# Designing a minibinder for an Arenibacter OmpA-like domain-containing protein

Target sequence: MPKQAKKQSTSMKKSITTILVFIMTLISVQAQSKKDLIRELDELKLKLRTTETALSESRQLERTATAKMGSYETQVSELRETNATLLKNLNSFTEASNRRSDHINSTLESLQEKEAQLRVINDALARHDSIALSVFTQFKQTLGADPKITVSEGAVTVVMDNNYLFGNNSKNLNVQDKAQAIIAKIGAILKNNPELEIEVVSNSNLVASEDGKVNNWQIGTQQAATIANLFENNYEIEPKRIRATGKSELGLYSIETATEIRVQPKFYDFFKLVKENMK

Starting binder sequence: SKEIIELLEEEIEELEEELEELQEELSEMMENEDDDDDEAIIEIAKIKLKITRTIWMIKILKYMLERV

The two are predicted to dock like this:
């Protein structure tokens, strides 16, 4: 019985065992590798799902932020439009305010012109009153008690009865001596004050005589002219300073006849001044 | 111009009130007049002159008012 068969059998048993161990090892490595690949695939699938969820959430946040930006852009556009409207309204208000300022300035200039005109007129009136008061005082001090001295319509007026002036026969037109003394004193004052003008006003109230008609207008005018002629010829008063006015009877029931010597500063120059300052 | 009209109207009213006061004062002084009191006669003359001036100023202001 060969012992080689036993030795060869033991060597074959070790080779077969080594081959089986190698085959079992290869099978185990492949099974473990397949298990590891399946686990890695599952882990990658989970990571993919987690990443896709995070991306979706990020995209949702982006969409929300974009919508919010669009809302802010709309609000900015509305505020810009409101601001443009307010600026337009402010400009319109500024223009209206400037027009009101220009109107006020024009009104002020017109008011200053009117005030200057009224000041010139008021100063002229004050000068006339001052001169008239001076003349009144002089006549009151110098003419005595026989004539009535008053102020009428800004003129100093010396009043004398026609009987005092002409006596009881006024057809004669001769001025009585006592009245001549008063006329002389008035004449002297008029000569010393060349700015004064006079008007002699006389009325007549005579009744027609049996021989004819009495023209009281003509008699009143002749009486006034007689006295005006005395001022010119006897007291050297320039004729341009003298006026004579005749009146008839003063009313149906008036009996009194009088002559008034009205003295005032140049009325024409005052009237011209007023007219020039009222344009 | 409305402002000028209002100012003229106020001034006229003021002068019309003054005129009425002066006319009352003159009436009182003439009731109590003493022909021998030269100071009183001069004061009456001053008031008469002031009345005439006030009347003229009212007329002038009214004329201006019509031209505004």
């Amino acid at each position: 019985m060969p012992k080689q068969a036993k030795k060869q059998s033991t060597s074959m048993k070790k080779s077969i065992t080594t081959i089986l161990v190698f085959i079992m090892t290869l099978i185990s490595v492949q099974a473990q590798s397949k298990k590891d690949l399946i686990r890695e695939l599952d882990e990658l699938k989970l990571k993919l799902r987690t990443t896709e969820t995070a991306l979706s959430e990020s995209r949702q946040l982006e969409r929300t932020a974009t919508a919010k930006m669009g809302s802010y852009e709309t609000q900015v556009s509305e505020l810009r439009e409101t601001n443009a409207t307010l600026l337009k309204n402010l400009n319109s208000f500024t223009e209206a305010s400037n027009r009101r300022s220009d109107h006020i300035n024009s009104t002020l200039e017109s008011l200053q012109e009117k005030e200057a005109q009224l000041r010139v007129i008021n100063d002229a009136l004050a000068r006339h009153d001052s001169i008239a008061l001076s003349v009144f005082t002089q006549f009151k001090q110098t003419l005595g008690a026989d004539p009535k001295i008053t102020v009428s319509e800004g003129a100093v007026t010396v009043v004398m009865d026609n009987n005092y002036l002409f006596g009881n026969n006024s057809k004669n037109l001769n001025v009585q001596d006592k009245a001549q003394a008063i006329i002389a004193k008035i004449g002297a004052i008029l000569k010393n004050n060349p700015e004064l003008e006079i008007e002699v006003v006389s009325n007549s109230n005579l009744v027609a005589s049996e021989d004819g008609k009495v023209n009281n207008w003509q008699i009143g005018t002749q009486q006034a002219a007689t006295i005006a002629n005395l001022f010119e010829n006897n007291y050297e008063i320039e004729p341009k300073r003298i006026r004579a006015t005749g009146k008839s009877e003063l009313g149906l029931y008036s009996i009194e006849t009088a002559t008034e010597i009205r003295v005032q500063p140049k009325f024409y120059d005052f009237f011209k001044l007023v007219k020039e300052n009222m344009k | 111009s409305k402002e000028i009209i209002e100012l003229l109207e106020e001034e006229i009213e003021e002068l019309e009130e003054e005129l009425e006061e002066l006319q009352e004062e003159l009436s009182e002084m003439m009731e109590n007049e003493d022909d021998d009191d030269d100071e009183a006669i001069i004061e009456i003359a001053k008031i008469k002159l002031k009345i005439t001036r006030t009347i003229w100023m009212i007329k002038i202001l009214k004329y201006m008012l019509e031209r505004v």

The site on this Arenibacter protein is largely helical. It runs from H103 to K140, with hydrophobic residues such as L111, L118, I121, L125, L133 and F136 set among polar ones such as N122 and D129. The target also contributes strand residues T150 and V151, loop residues E153 and G154, and a hydrophobic patch made of F267, F270, F271, V274 and M278.

The binder has 68 residues and two helices. Helix 2 lies along most of the site, while helix 1 meets the target around T107 to L111. All structures and effects on binding described here are computed, not measured. Each variant is made from, and compared with, the best design so far, called the reference.

## The helical face from target L111 to I121

The first variant combines I55→K and I60→V in helix 2 and is predicted to boost binding. Position 55 has no lasting contact with the target as either residue. I60 rests against target I121, V274 and M278, whereas the smaller valine keeps only I121, and binder W56 gains a contact with target F270. The helix may settle differently around valine, but neither substitution is tested alone. Both are carried forward.

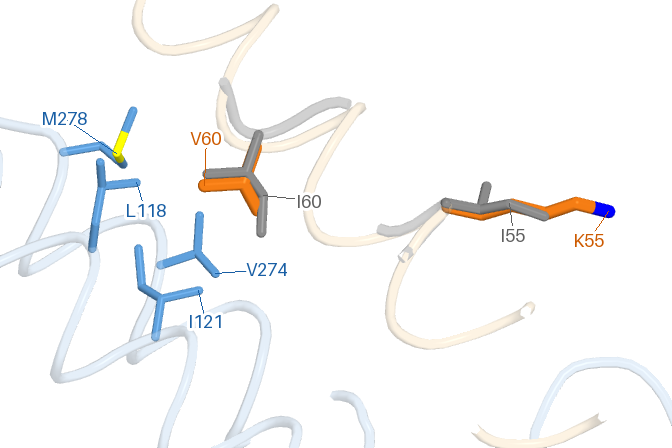
I60→V and I55→K with target L118, I121, V274 and M278, showing old side chains in gray, new ones in orange and target residues in blue. The close-ups each come from a single predicted structure, whose polar contacts are dashed; only those that persist from model to model count as bonds in the text.

L7→M, in helix 1, leaves predicted binding essentially unchanged. Methionine covers target L111 as leucine does, which suggests that either hydrophobic side chain serves here. The reference keeps L7.

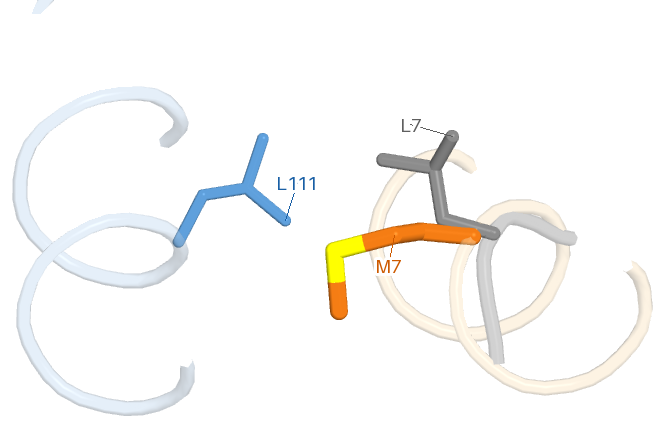
L7→M beside target L111.

## Along helix 2, between target F136 and M278

With K46→W and K48→F, the modelled interface deteriorates sharply. In the reference, K46 lies against target L133, while K48 hydrogen-bonds to target T150 and leans on V151. The variant cannot be placed reliably, so its contacts are unknown. Phenylalanine has no side-chain hydrogen-bond donor, and either ring may be too bulky to replace a flexible lysine. Neither is kept.

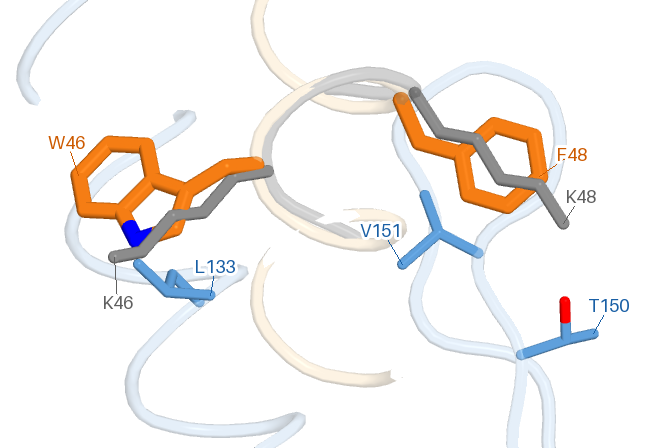
K46→W and K48→F laid onto the reference pose, with target L133, T150 and V151.

M64→F is predicted to diminish binding. Near the end of helix 2, methionine reaches target K114, L118 and M278. Phenylalanine retains L118 and M278 but exchanges K114 for Q117. A flexible chain probably follows this surface better than a rigid ring, and M64 stays.

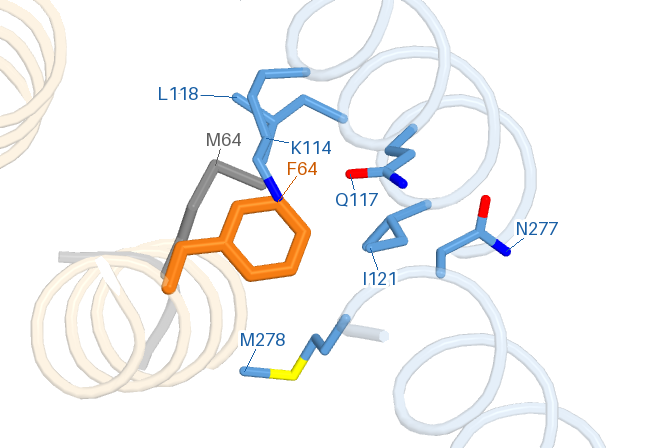
M64→F among target K114, Q117, L118, I121, N277 and M278.

At the other end of the helix, I41→V makes little difference to the modelled interface. Both side chains meet target F136 and K140, so the extra carbon of isoleucine seems dispensable. The reference is unchanged.

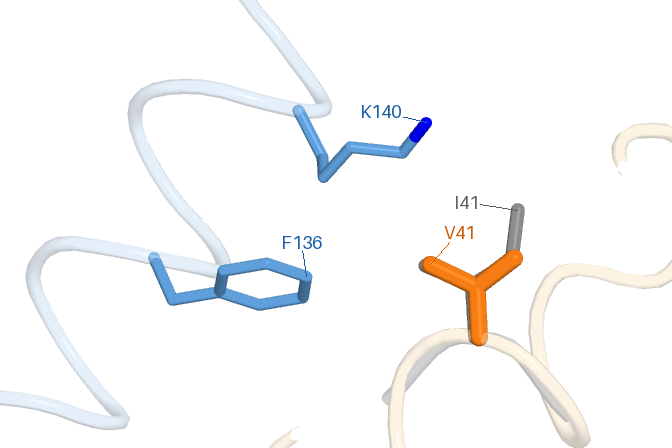
I41→V with target F136 and K140.

Pairing K48→R with V60→L is predicted to diminish binding greatly, and the pair is dropped. K48 normally engages target T150 and V151, and V60 sits on target I121, but no dependable arrangement emerges for the variant. Although both substitutions preserve chemical character, the broader head of arginine or the longer reach of leucine could spoil the fit.

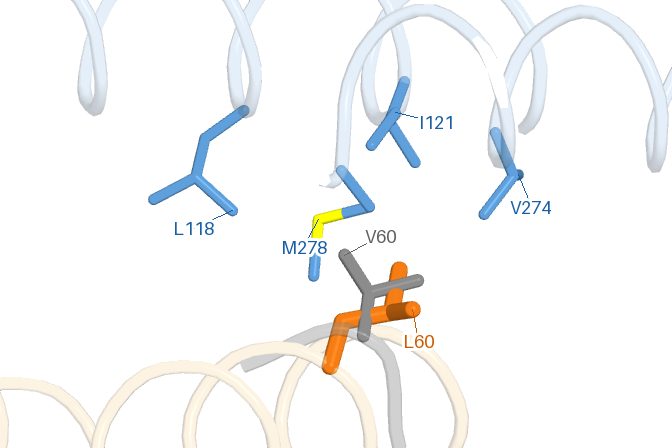
V60→L with target L118, I121, V274 and M278.

## The middle of the site, from target L118 to F136

The modelled interface deteriorates severely with L7→I and L49→E, and neither is retained. L7 contacts target L111, while L49 nestles among target A132, L133, V151 and G154. How the variant would sit is unresolved. A plausible cause is that glutamate brings a charge into a mostly nonpolar spot near the target's acidic D129, though a contribution from position 7 cannot be excluded.

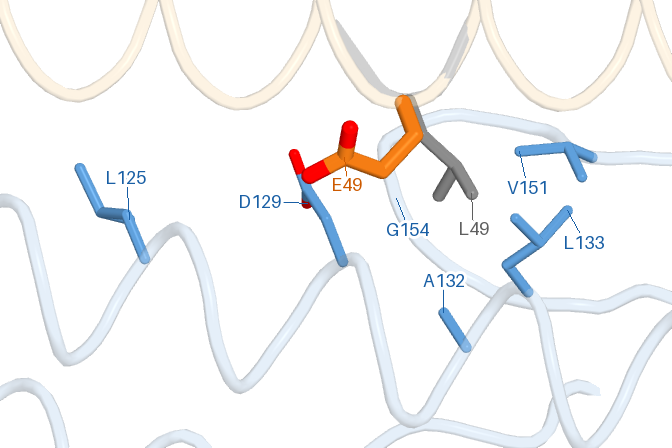
L49→E laid onto the reference pose, with target L125, D129, A132, L133, V151 and G154.

With L61→T, the modelled interface improves. Leucine presses against target L118, which the smaller, more polar threonine only grazes. Elsewhere, binder I4 gains target L111 and binder M57 gains target I121, so less bulk at position 61 may let other side chains move closer. This variant becomes the reference.

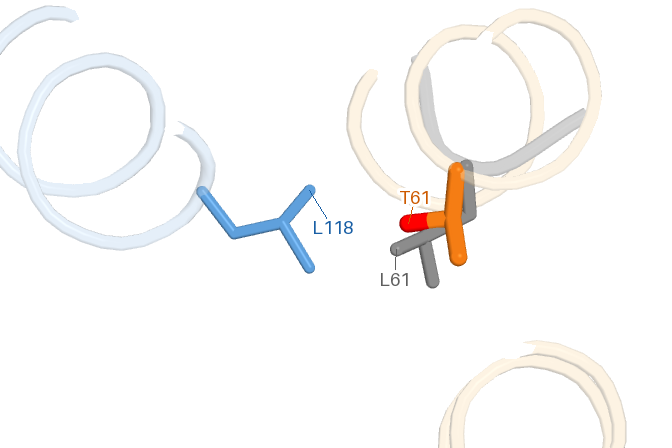
L61→T beside target L118.

R53→Y together with M64→F is predicted to diminish binding substantially. In the reference, R53 lies along target L125 and forms a salt bridge with D129, and M64 meets target K114, L118 and M278. The variant has no trustworthy placement, but tyrosine cannot supply the charge for that bridge. Since M64→F is already unfavorable alone in an earlier reference, both substitutions may contribute, and both are discarded.

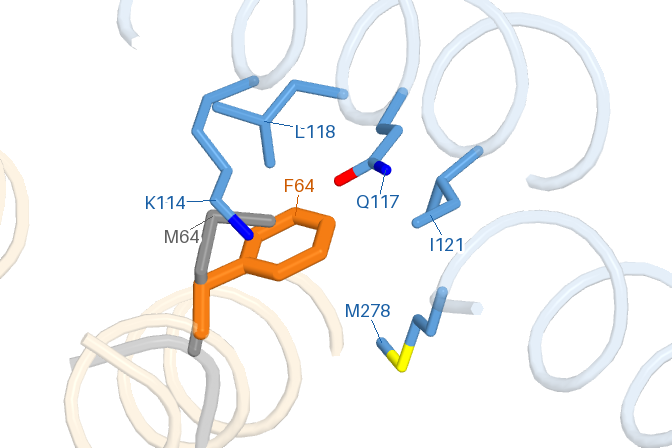
M64→F with target K114, Q117, L118, I121 and M278.

The next variant carries E3→A, D38→Y, A45→L and K48→Y, and its modelled interface deteriorates greatly. In the reference, E3 meets target T107, D38 skims target K140, A45 sits against target F136, and K48 bonds to target T150. The new contacts cannot be assigned with confidence. Crowding at position 45 and loss of the lysine's hydrogen bond are both reasonable explanations. None of these substitutions is kept.

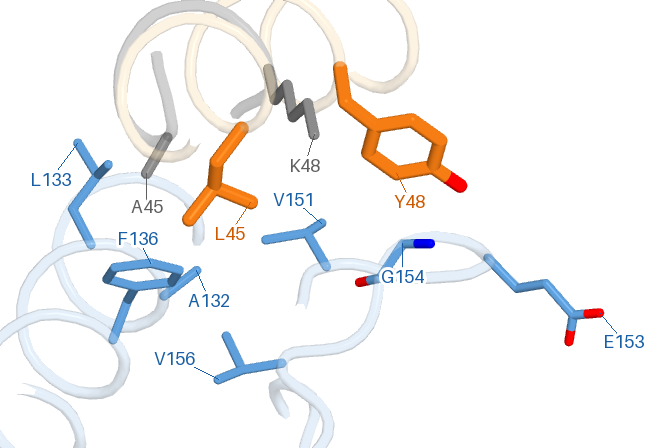
A45→L and K48→Y with target A132, L133, F136, V151, E153, G154 and V156.

Combining K48→Q, L49→I, M57→V and R67→M is predicted to diminish binding steeply, so the reference stands. The original K48 and L49 engage the target strand, L49 and M57 together line the target helix from I121 to L133, and R67 just brushes target M278. The variant finds no well-defined position. Isoleucine and valine branch close to the backbone and may not fill the same spaces, while glutamine removes a charge, but these effects cannot be separated.

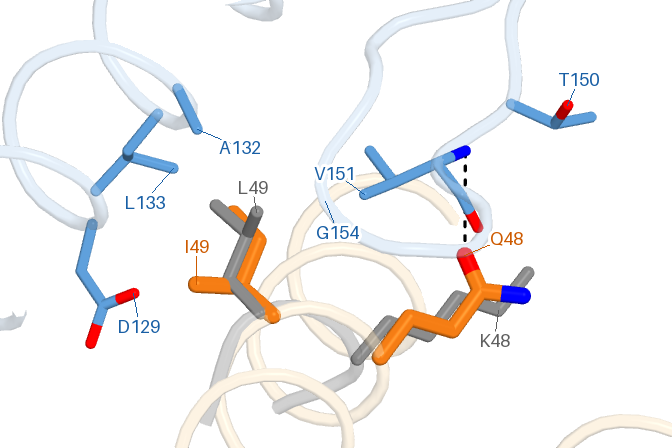
L49→I and K48→Q with target D129, A132, L133, T150, V151 and G154.

## The target helix and its flanks

E11→K in helix 1 has no appreciable effect on predicted binding. Glutamate makes no persistent contact, and lysine only just reaches target L118. Binder I4 picks up target S110 and binder R53 picks up target A126, without evident benefit. Charge seems to matter little at this peripheral position, and E11 stays.

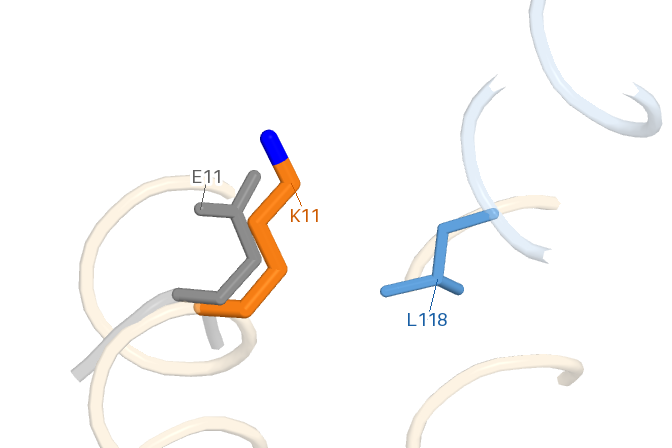
E11→K near target L118.

The modelled interface holds about level with I41→W. Tryptophan meets target F136 and K140 as isoleucine does, and the same added contacts of binder I4 and R53 appear. Taken with the valine result, this suggests that position 41 accepts hydrophobic side chains of very different sizes. The reference keeps I41.

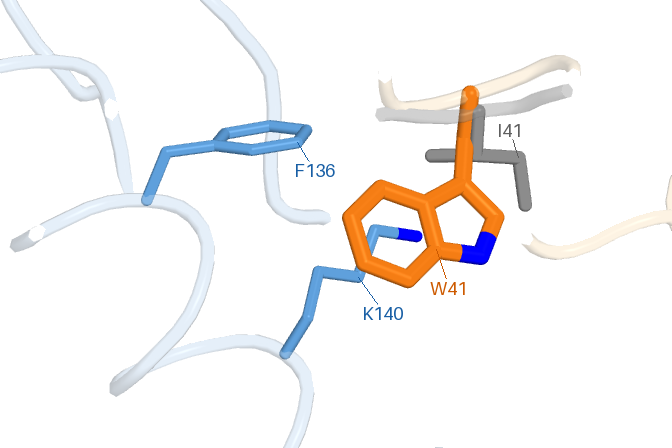
I41→W with target F136 and K140.

M57→A is predicted to diminish binding by a large margin. Methionine spreads across target I121, N122 and L125, whereas alanine loses I121 and scarcely reaches the others. The short side chain probably leaves a gap in the middle of the interface. As a lone substitution, it ties the loss directly to position 57, where methionine remains.

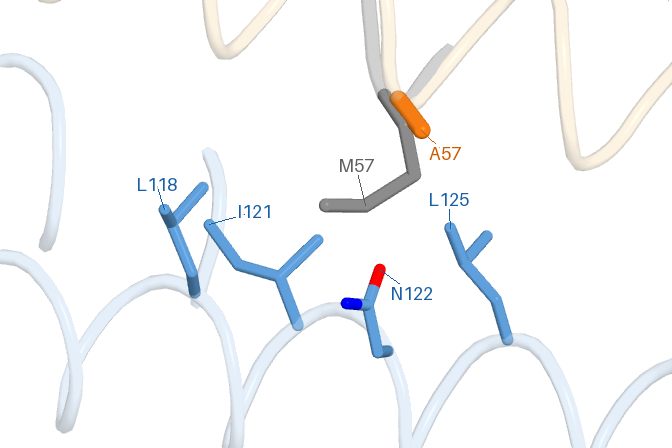
M57→A with target L118, I121, N122 and L125.

With E3→K, L8→N, A45→S and R53→I, the modelled interface deteriorates drastically. In the reference, E3 contacts target T107, L8 lightly meets target L118, A45 faces target F136, and R53 pairs with target D129. The variant's placement is too uncertain to read. Isoleucine cannot form the salt bridge, and asparagine and serine may suit their nonpolar neighbors poorly. The whole set is left behind.

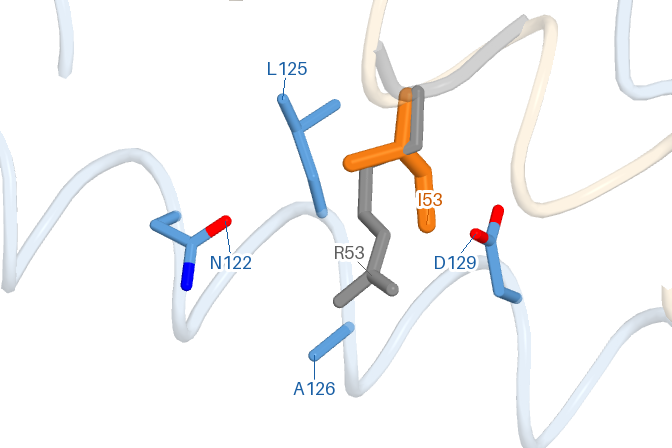
R53→I laid onto the reference pose, with target N122, L125, A126 and D129.

## The target loops at M278 and E153–G154

Y63→Q and V68→Q, near the binder's C-terminus, leave predicted binding about where it is. Y63 rests on target M278, which Q63 only skims, while Q68 makes a faint contact with target K114 that valine lacks. Binder I4, I42 and R67 gain packing against target S110, F136 and M278, respectively, and binder M64 loses target K114. These shifts may offset one another, and the variant is not adopted.

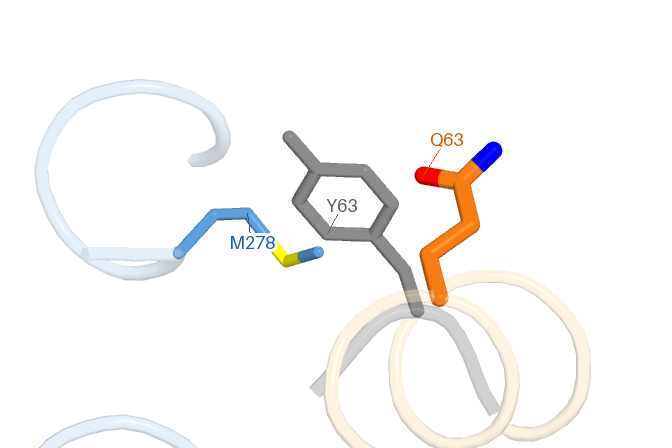
Y63→Q beside target M278.

Together, L7→A, E33→L, T52→N and R67→N are predicted to boost binding, and all are kept. A7 retains only a trace of the contact with target L111, loop position 33 has no stable contact before or after, and N67 gives up a glancing contact with target M278. N52 lies against target E153 and G154, as threonine does. Elsewhere, binder R53 gains target A126, binder M57 and T61 settle onto target L118, and binder W56 loses target L125. The binder may be reseating slightly, but the contacts do not reveal which substitution is responsible.

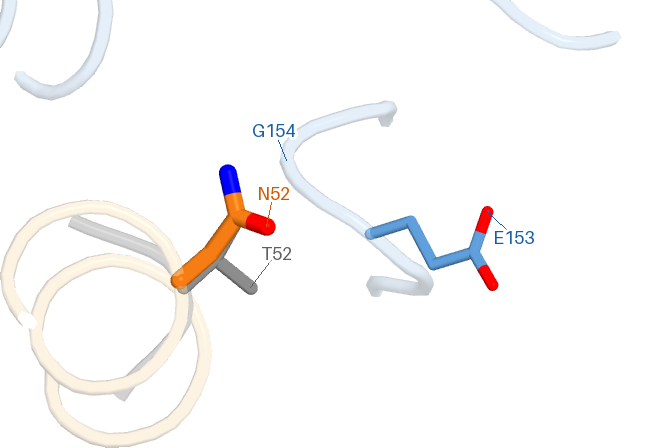
T52→N with target E153 and G154.

## The whole interface

This last variant is the best design overall, with predicted binding far better than that of the starting binder. It carries L7→A, E33→L, T52→N, I55→K, I60→V, L61→T and R67→N.

Final binder sequence: SKEIIEALEEEIEELEEELEELQEELSEMMENLDDDDDEAIIEIAKIKLKINRTKWMIKVTKYMLENV

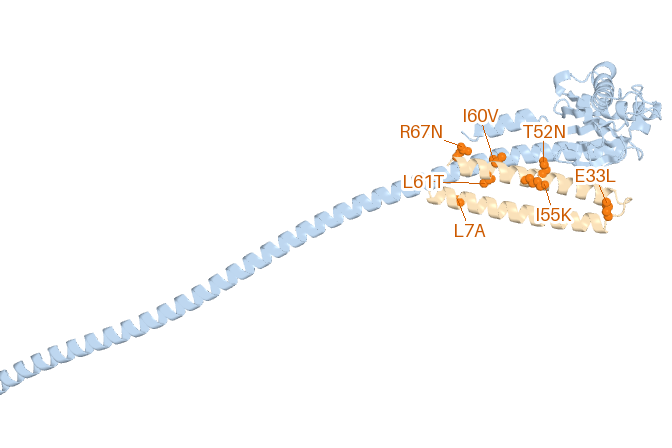
The final complex, with the target in pale blue, the binder in pale orange and side chains that differ from the start as orange spheres.

The predictions favor a binder whose helix 2 presents a long hydrophobic face with well-placed polar partners. The clearest preferences are for long, flexible side chains at M57, across target L118 to L125, and at M64, between the target helix and M278. In the modelled complex, binder L49 fills the space between target helix and strand, A45 fits against target F136, and W56 meets target F267, F270 and F271. Binder K48 hydrogen-bonds to target T150, and R53 pairs with target D129. Every variant altering A45, K48, L49 or R53 fares far worse, although each carries more than one substitution.

Smaller side chains are favored at position 61, where threonine helps on its own, and possibly at 60, where valine arrives with another change. Positions 7, 11, 41 and 63 appear tolerant. The predictions argue against shrinking M57, placing a rigid ring at 64, putting a charge at 49, or giving up the lysine at 48 or the arginine at 53.